# Designing a nanobody against a plasmid stabilization protein

The target is a plasmid stabilization protein from unclassified Desulfobacteraceae.

Target sequence: MRIEITKSAKKDLSDLEQTDRERILRAIFNFREHPETADIRKLKGKPVRWRLRVGVFRIIFEMNQEENIIYILSVRHRKEAYR

Starting nanobody, numbered sequentially along the chain: QVQLVESGGGSVQAGGSLRLSCVASGDILDFPLLGWFRQAPGKEREGVAALIWLVGKTYYADSVKGRFTVSLDNAKNTVYLQMNSLKPEDTALYYCAAADGLSRGVYDLEEYDYWGQGTQVTVSA

Folding the sequences together gives this model.
Amino acid sequence: MRIEITKSAKKDLSDLEQTDRERILRAIFNFREHPETADIRKLKGKPVRWRLRVGVFRIIFEMNQEENIIYILSVRHRKEAYR
Amino acid sequence: QVQLVESGGGSVQAGGSLRLSCVASGDILDFPLLGWFRQAPGKEREGVAALIWLVGKTYYADSVKGRFTVSLDNAKNTVYLQMNSLKPEDTALYYCAAADGLSRGVYDLEEYDYWGQGTQVTVSA
Repeated sequence: MRIEITKSAKKDLSDLEQTDRERILRAIFNFREHPETADIRKLKGKPVRWRLRVGVFRIIFEMNQEENIIYILSVRHRKEAYR
Repeated sequence: QVQLVESGGGSVQAGGSLRLSCVASGDILDFPLLGWFRQAPGKEREGVAALIWLVGKTYYADSVKGRFTVSLDNAKNTVYLQMNSLKPEDTALYYCAAADGLSRGVYDLEEYDYWGQGTQVTVSA
């Protein structure tokens, strides 16, 4: 399984302070290797999307099961995750 | 609401094999965490195996590792538990379970939102 960080998510990450960006990137990589420690929920609506929680941040992603790729779509602060 | 229905239980002699099936009424891929639990008479319900399908990771209790295999067939909307080299101590009511999310752990009973009614597995010496 491969993780792809979209252009939009890269922009979100670039807007964060370095320590937050590094923590989020570590959490994304760790999700692949140790998903049992992750905080994940399915979001309502279409297309089907998932949320990984990292402290005050929410990482929004999609799964392309045919390609076996997880696309990281955005990184939002908890207060803004539903916008 | 999703319903989970287990099948494939039965009686088998020690050393034998069984495959349990769990069919979901809704889309089984809505649940990032799928698990198998068991409860023997007079004991608490315990985790046996779990699957986080988003990354293809499987988890097994030490007592069943190497003997049991959890798998998913999304085309059939079914999760399986293949049980090989069965022992009398594997005798229990086996439950399929599904979780809307993951935040507590793969063997934490409170993590799972939906439960089947169970299928009996009996292993004779």

Every structure and outcome here is a computed prediction, and none has been checked by experiment.

## CDR2 beside the target's P35 and E36

Round 1. The binder's I52 rests against the target's P35 and E36. What does I52M do?

Prediction: It ranks worse than the starting design, our first baseline. No reliable pose emerges, so any explanation is tentative, but flexible methionine may fill this space less neatly than branched isoleucine.

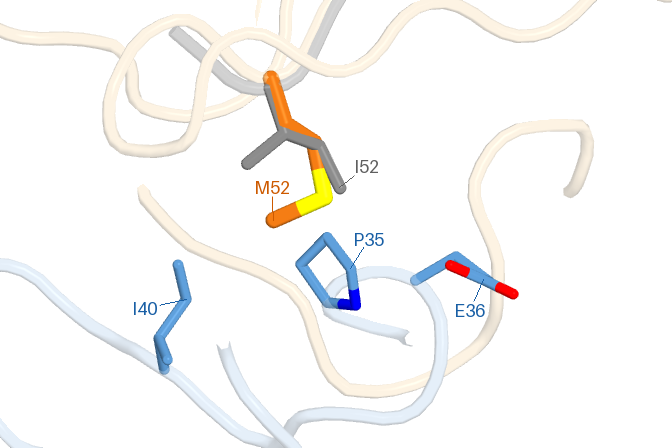
I52M near the target's P35, E36 and I40, with the old side chain gray, the new one orange and target residues blue. The close-ups each come from a single predicted structure, whose polar contacts are dashed; the text goes by what most predictions agree on, which may be fewer bonds.

Round 2. How does I52H, placing a polar ring at the same spot, compare with the baseline?

Prediction: It is expected to be a much weaker binder. Again the pose is uncertain. A flat, polar ring may be a poor substitute for a compact hydrocarbon against proline.

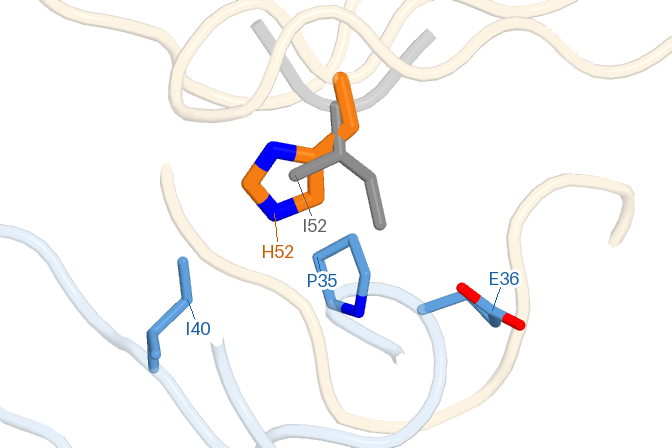
I52H with the target's P35, E36 and I40.

Round 3. What about I52F, which offers P35 and E36 a nonpolar ring?

Prediction: It ranks far worse, also without a dependable pose. Since phenylalanine is hydrophobic, shape probably matters here as well as polarity. I52 stays.

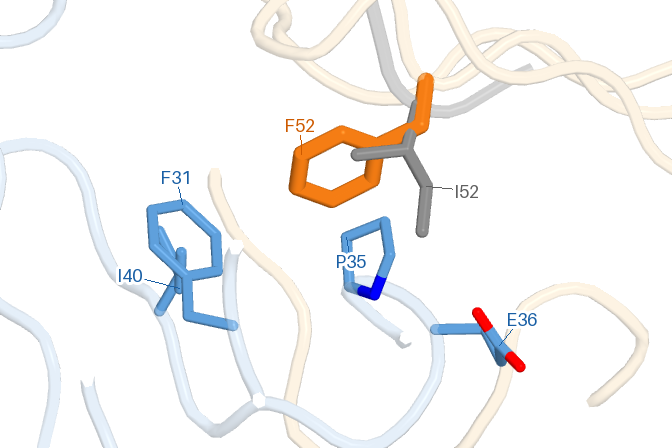
I52F among the target's F31, P35, E36 and I40.

## CDR1 and CDR3 near the target's I40 and K42

Round 4. In CDR1, the binder's P32 lies against the target's W50. What follows from P32A?

Prediction: The change is expected to enhance affinity and enters the baseline. A32 keeps W50 and also touches the target's I40. In CDR3, L102 now leans on I40 too, and D100 forms a backbone-to-backbone hydrogen bond with the target's K42. Removing the proline ring may let both loops settle closer.

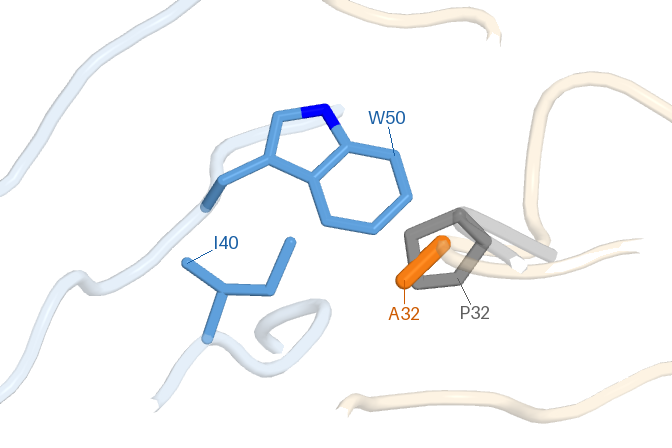
P32A beside the target's I40 and W50.

Round 5. The binder's D100 now holds that backbone bond to K42. What happens when D100E lengthens the side chain?

Prediction: The design is superior by the score and becomes the baseline. The same backbone bond remains, so the contacts do not explain the gain. The extra reach may suit the long lysine side chain.

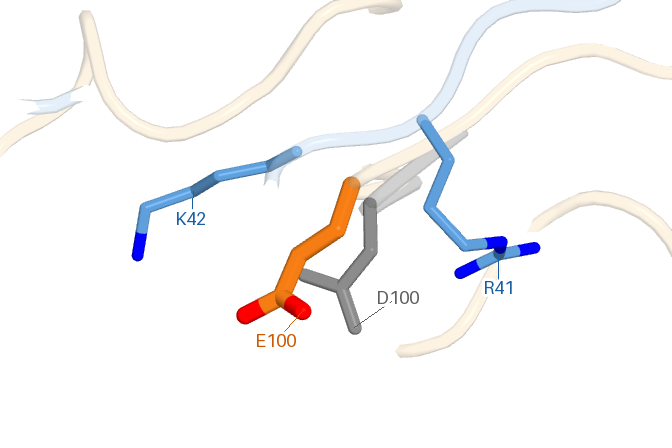
D100E next to the target's R41 and K42.

Round 6. Next door, the binder's G101 only grazes the target's I40 and R41. How does G101W fare?

Prediction: It is far inferior by the score, and the complex cannot be placed with confidence. Tryptophan may find no room, or the loop may need glycine's backbone freedom.

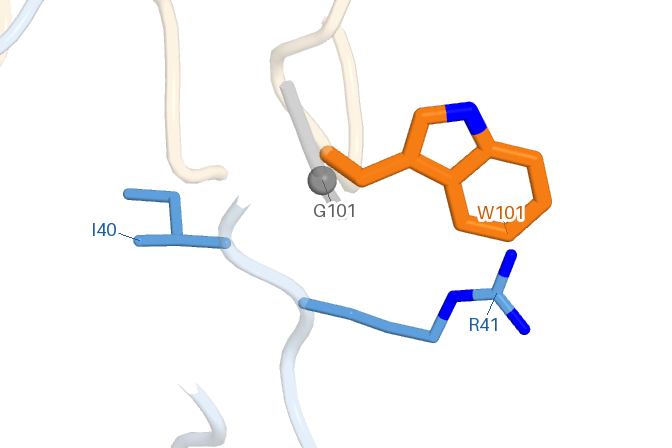
G101W with the target's I40 and R41.

## CDR2 across the target's helical and strand surfaces

Round 7. The binder's Y59 lies against the target's E36 and hydrogen-bonds to it. What does the positive charge of Y59R bring?

Prediction: It is expected to reduce affinity sharply. R59 makes a salt bridge with E36, but the ring's packing is gone. The binder's V106 also leaves E36, and its V55 leaves the target's M1. A charge pair apparently cannot replace the tyrosine's fit.

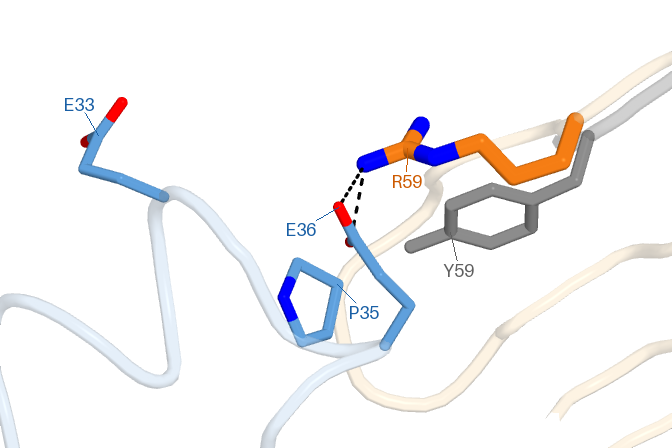
Y59R near the target's E33, P35 and E36.

Round 8. The binder's L54 nestles among the target's F31, W50, F61 and M63. What is the effect of L54V?

Prediction: The variant is expected to be a weaker binder. V54 reaches only W50. The binder's W53 gains contact with W50, while V55 loses M1. Valine, a carbon shorter, probably leaves this hydrophobic pocket underfilled.

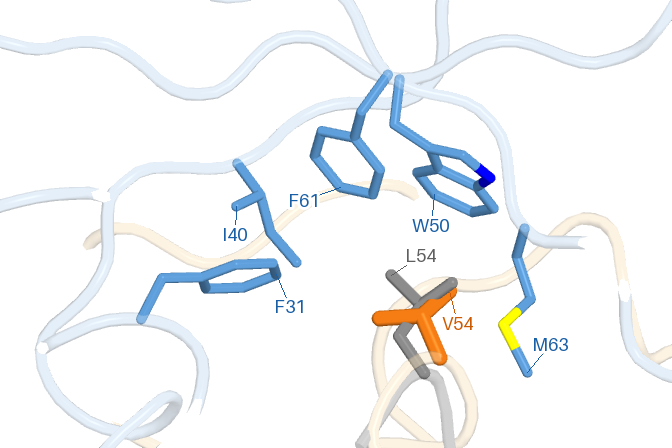
L54V with the target's F31, I40, W50, F61 and M63.

## CDR3 along the target's E36 to I40

Round 9. The binder's L102 touches the target's E36 and I40, and its backbone hydrogen-bonds to that of I40. Where does L102N rank?

Prediction: It ranks worse. N102 keeps the backbone bond and adds hydrogen bonds to the backbone of the target's E36 and A38, but gives up the packing. Those bonds, which compete with water, seem not to repay the lost nonpolar contact.

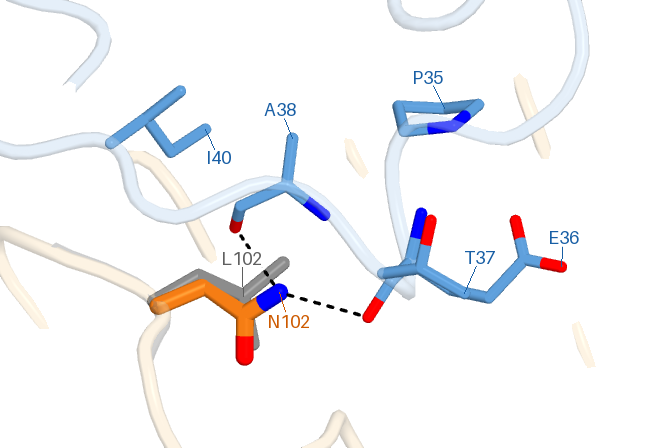
L102N alongside the target's P35, E36, T37, A38 and I40.

Round 10. The binder's S103 just brushes the target's A38 and D39. What comes of S103V?

Prediction: It is inferior by the score. Valine is no more engaged than serine was, and the binder's W53 gains contact with the target's W50. The contacts offer no clear reason, though a largely exposed site beside an aspartate may prefer a polar group.

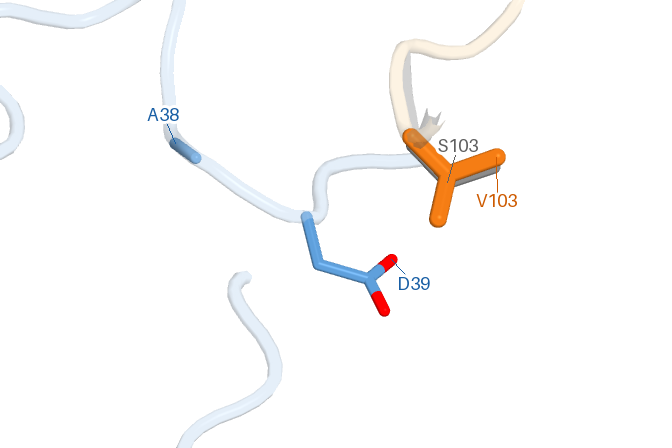
S103V beside the target's A38 and D39.

## CDR2 and CDR3 around the target's P35

Round 11. Back at the binder's I52, which rests on P35 and E36, what does I52Y do?

Prediction: It ranks far worse. Y52 keeps both contacts and hydrogen-bonds to the P35 backbone, and the binder's K57 gains a salt bridge with E36. However, the binder's A32, W53 and L54 lose the target's I40, M63 and F31, respectively. The ring may lever its neighbors away, which would fit the results with histidine and phenylalanine.

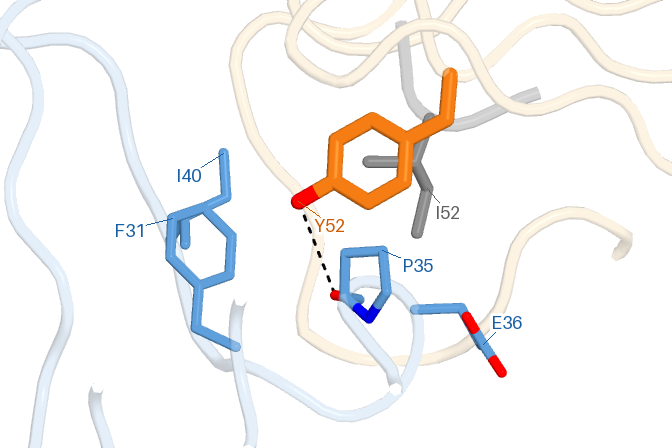
I52Y among the target's F31, P35, E36 and I40.

Round 12. The binder's L102 still lies against E36 and I40, with its backbone bonded to I40. How does L102Y compare?

Prediction: It is expected to be a stronger binder and becomes the baseline. Y102 keeps leucine's contacts, extends onto P35 and hydrogen-bonds to the P35 backbone. The binder's S103 now meets the target's D39, although A32 loses I40 and E100 loses its backbone bond to K42. Unlike asparagine, tyrosine adds a hydrogen bond while preserving the packing, which probably explains the gain.

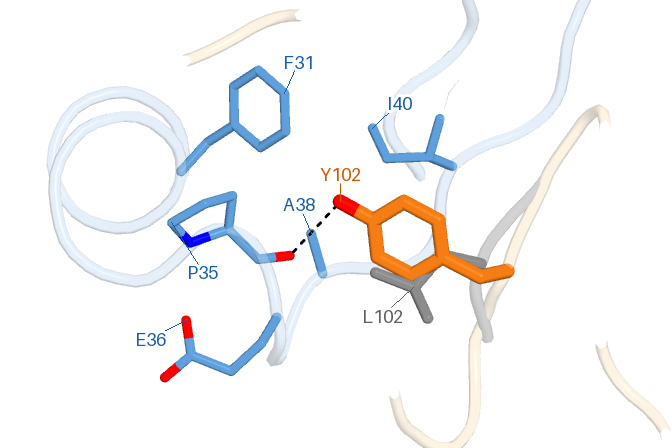
L102Y with the target's F31, P35, E36, A38 and I40.

## Side chains facing the target's K42 and E36

Round 13. In this baseline, the binder's E100 lies along the target's K42 and forms a salt bridge with it. What happens when E100Q removes the charge?

Prediction: It ranks about the same, so E100 stays. Q100 keeps the side-chain contact and trades the salt bridge for a backbone-to-backbone bond with K42. Taken with D100E, this suggests that length matters more than charge.

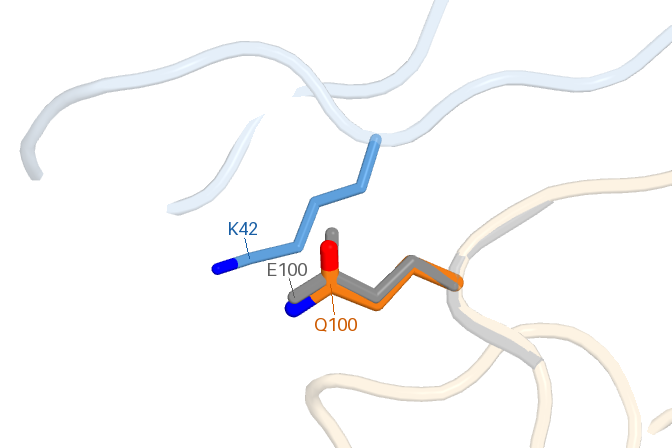
E100Q next to the target's K42.

Round 14. The binder's Y59 both touches and hydrogen-bonds to the target's E36. What about Y59Q?

Prediction: It is expected to reduce affinity. Q59 still touches E36 but makes no hydrogen bond. Elsewhere, the binder's L29 reaches the target's Q65, and E100 regains its backbone bond to K42. As with arginine, a flexible chain seems unable to supply tyrosine's combination of ring and hydroxyl.

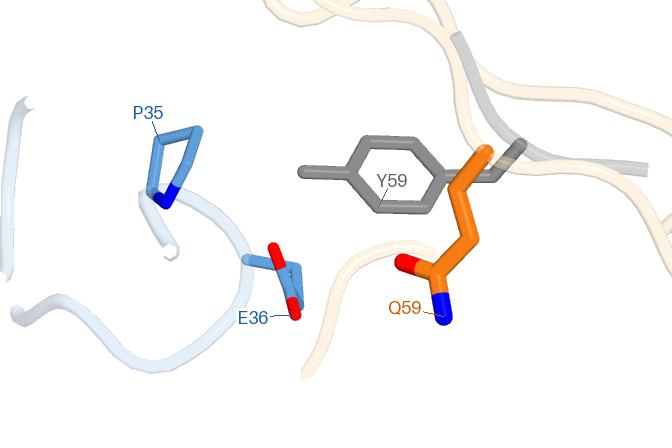
Y59Q beside the target's P35 and E36.

## The surface around the target's F31

Round 15. The binder's V55 sits against the target's M1, F31 and P35. How does V55P fare?

Prediction: It is far inferior by the score. P55 keeps M1 and P35 but swaps F31 for the target's R32. The binder's L54 gains the target's I70 and E100 regains its backbone bond, while V106 loses E36. Proline restricts the backbone and removes its amide hydrogen, which may distort the CDR2 turn.

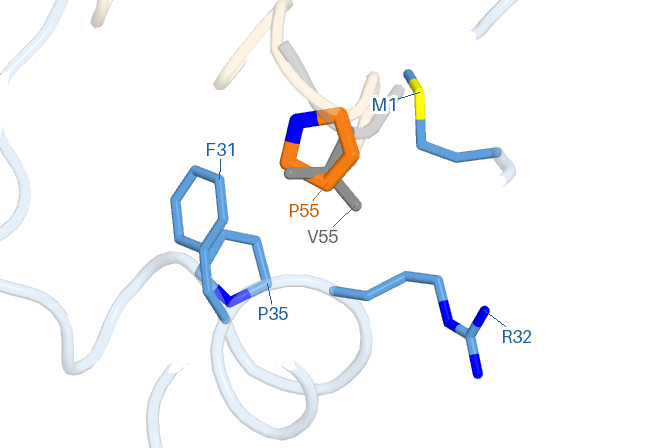
V55P with the target's M1, F31, R32 and P35.

Round 16. The binder's Y102 covers the target's P35, E36 and I40 and hydrogen-bonds to the backbone at P35 and I40. What does Y102W do?

Prediction: It ranks worse. W102 keeps those hydrogen bonds and adds one to the backbone of the target's A38, but no longer rests on E36. The binder's K57 gains contact with the target's E33, while L54 loses F31. The wider ring may disturb the seating of CDR2.

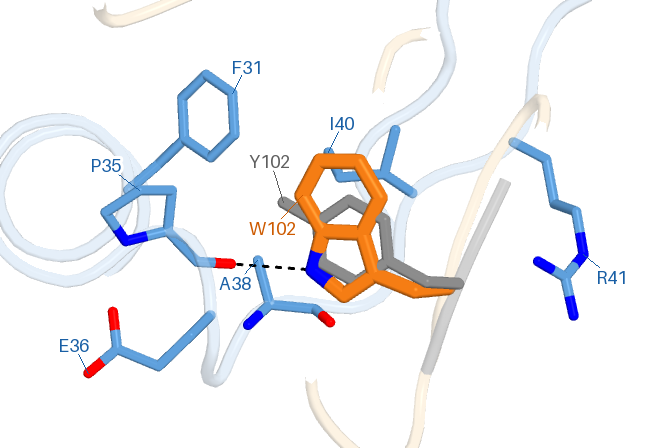
Y102W among the target's F31, P35, E36, A38, I40 and R41.

## The complex as a whole

The best design is the baseline from round 12, carrying P32A, D100E and L102Y. It ranks far better than the start, and its interface is predicted with confidence.

Final sequence: QVQLVESGGGSVQAGGSLRLSCVASGDILDFALLGWFRQAPGKEREGVAALIWLVGKTYYADSVKGRFTVSLDNAKNTVYLQMNSLKPEDTALYYCAAAEGYSRGVYDLEEYDYWGQGTQVTVSA

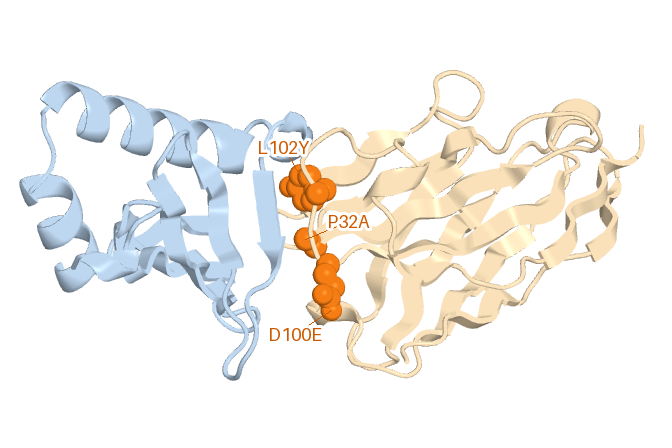
The final complex, with the target pale blue, the binder pale orange and side chains that differ from the start as orange spheres.

## What this target wants from a binder

The predictions favor a closely fitted, hydrophobic CDR2. The binder's L54 fills the target's pocket of F31, W50, F61 and M63, flanked by W53 on M63 and V55 on M1, F31 and P35. Against the target's P35 and E36, they favor compact, branched I52, with Y59 offering E36 both a ring and a hydroxyl.

In CDR3, they favor tyrosine at 102, which combines packing with hydrogen bonds to the target's backbone, along with small G101 and S103. Position 100 suits glutamate or glutamine beside the target's K42. In CDR1, alanine is preferred to proline at 32, against the target's W50. The binder's D30 also forms a salt bridge with K42, though it was never varied.

The changes to avoid are rings or methionine at 52, a shorter side chain at 54, proline at 55, arginine or glutamine at 59, tryptophan at 101, asparagine or tryptophan at 102, and valine at 103. In these models, a new hydrogen bond or salt bridge seldom makes up for lost packing.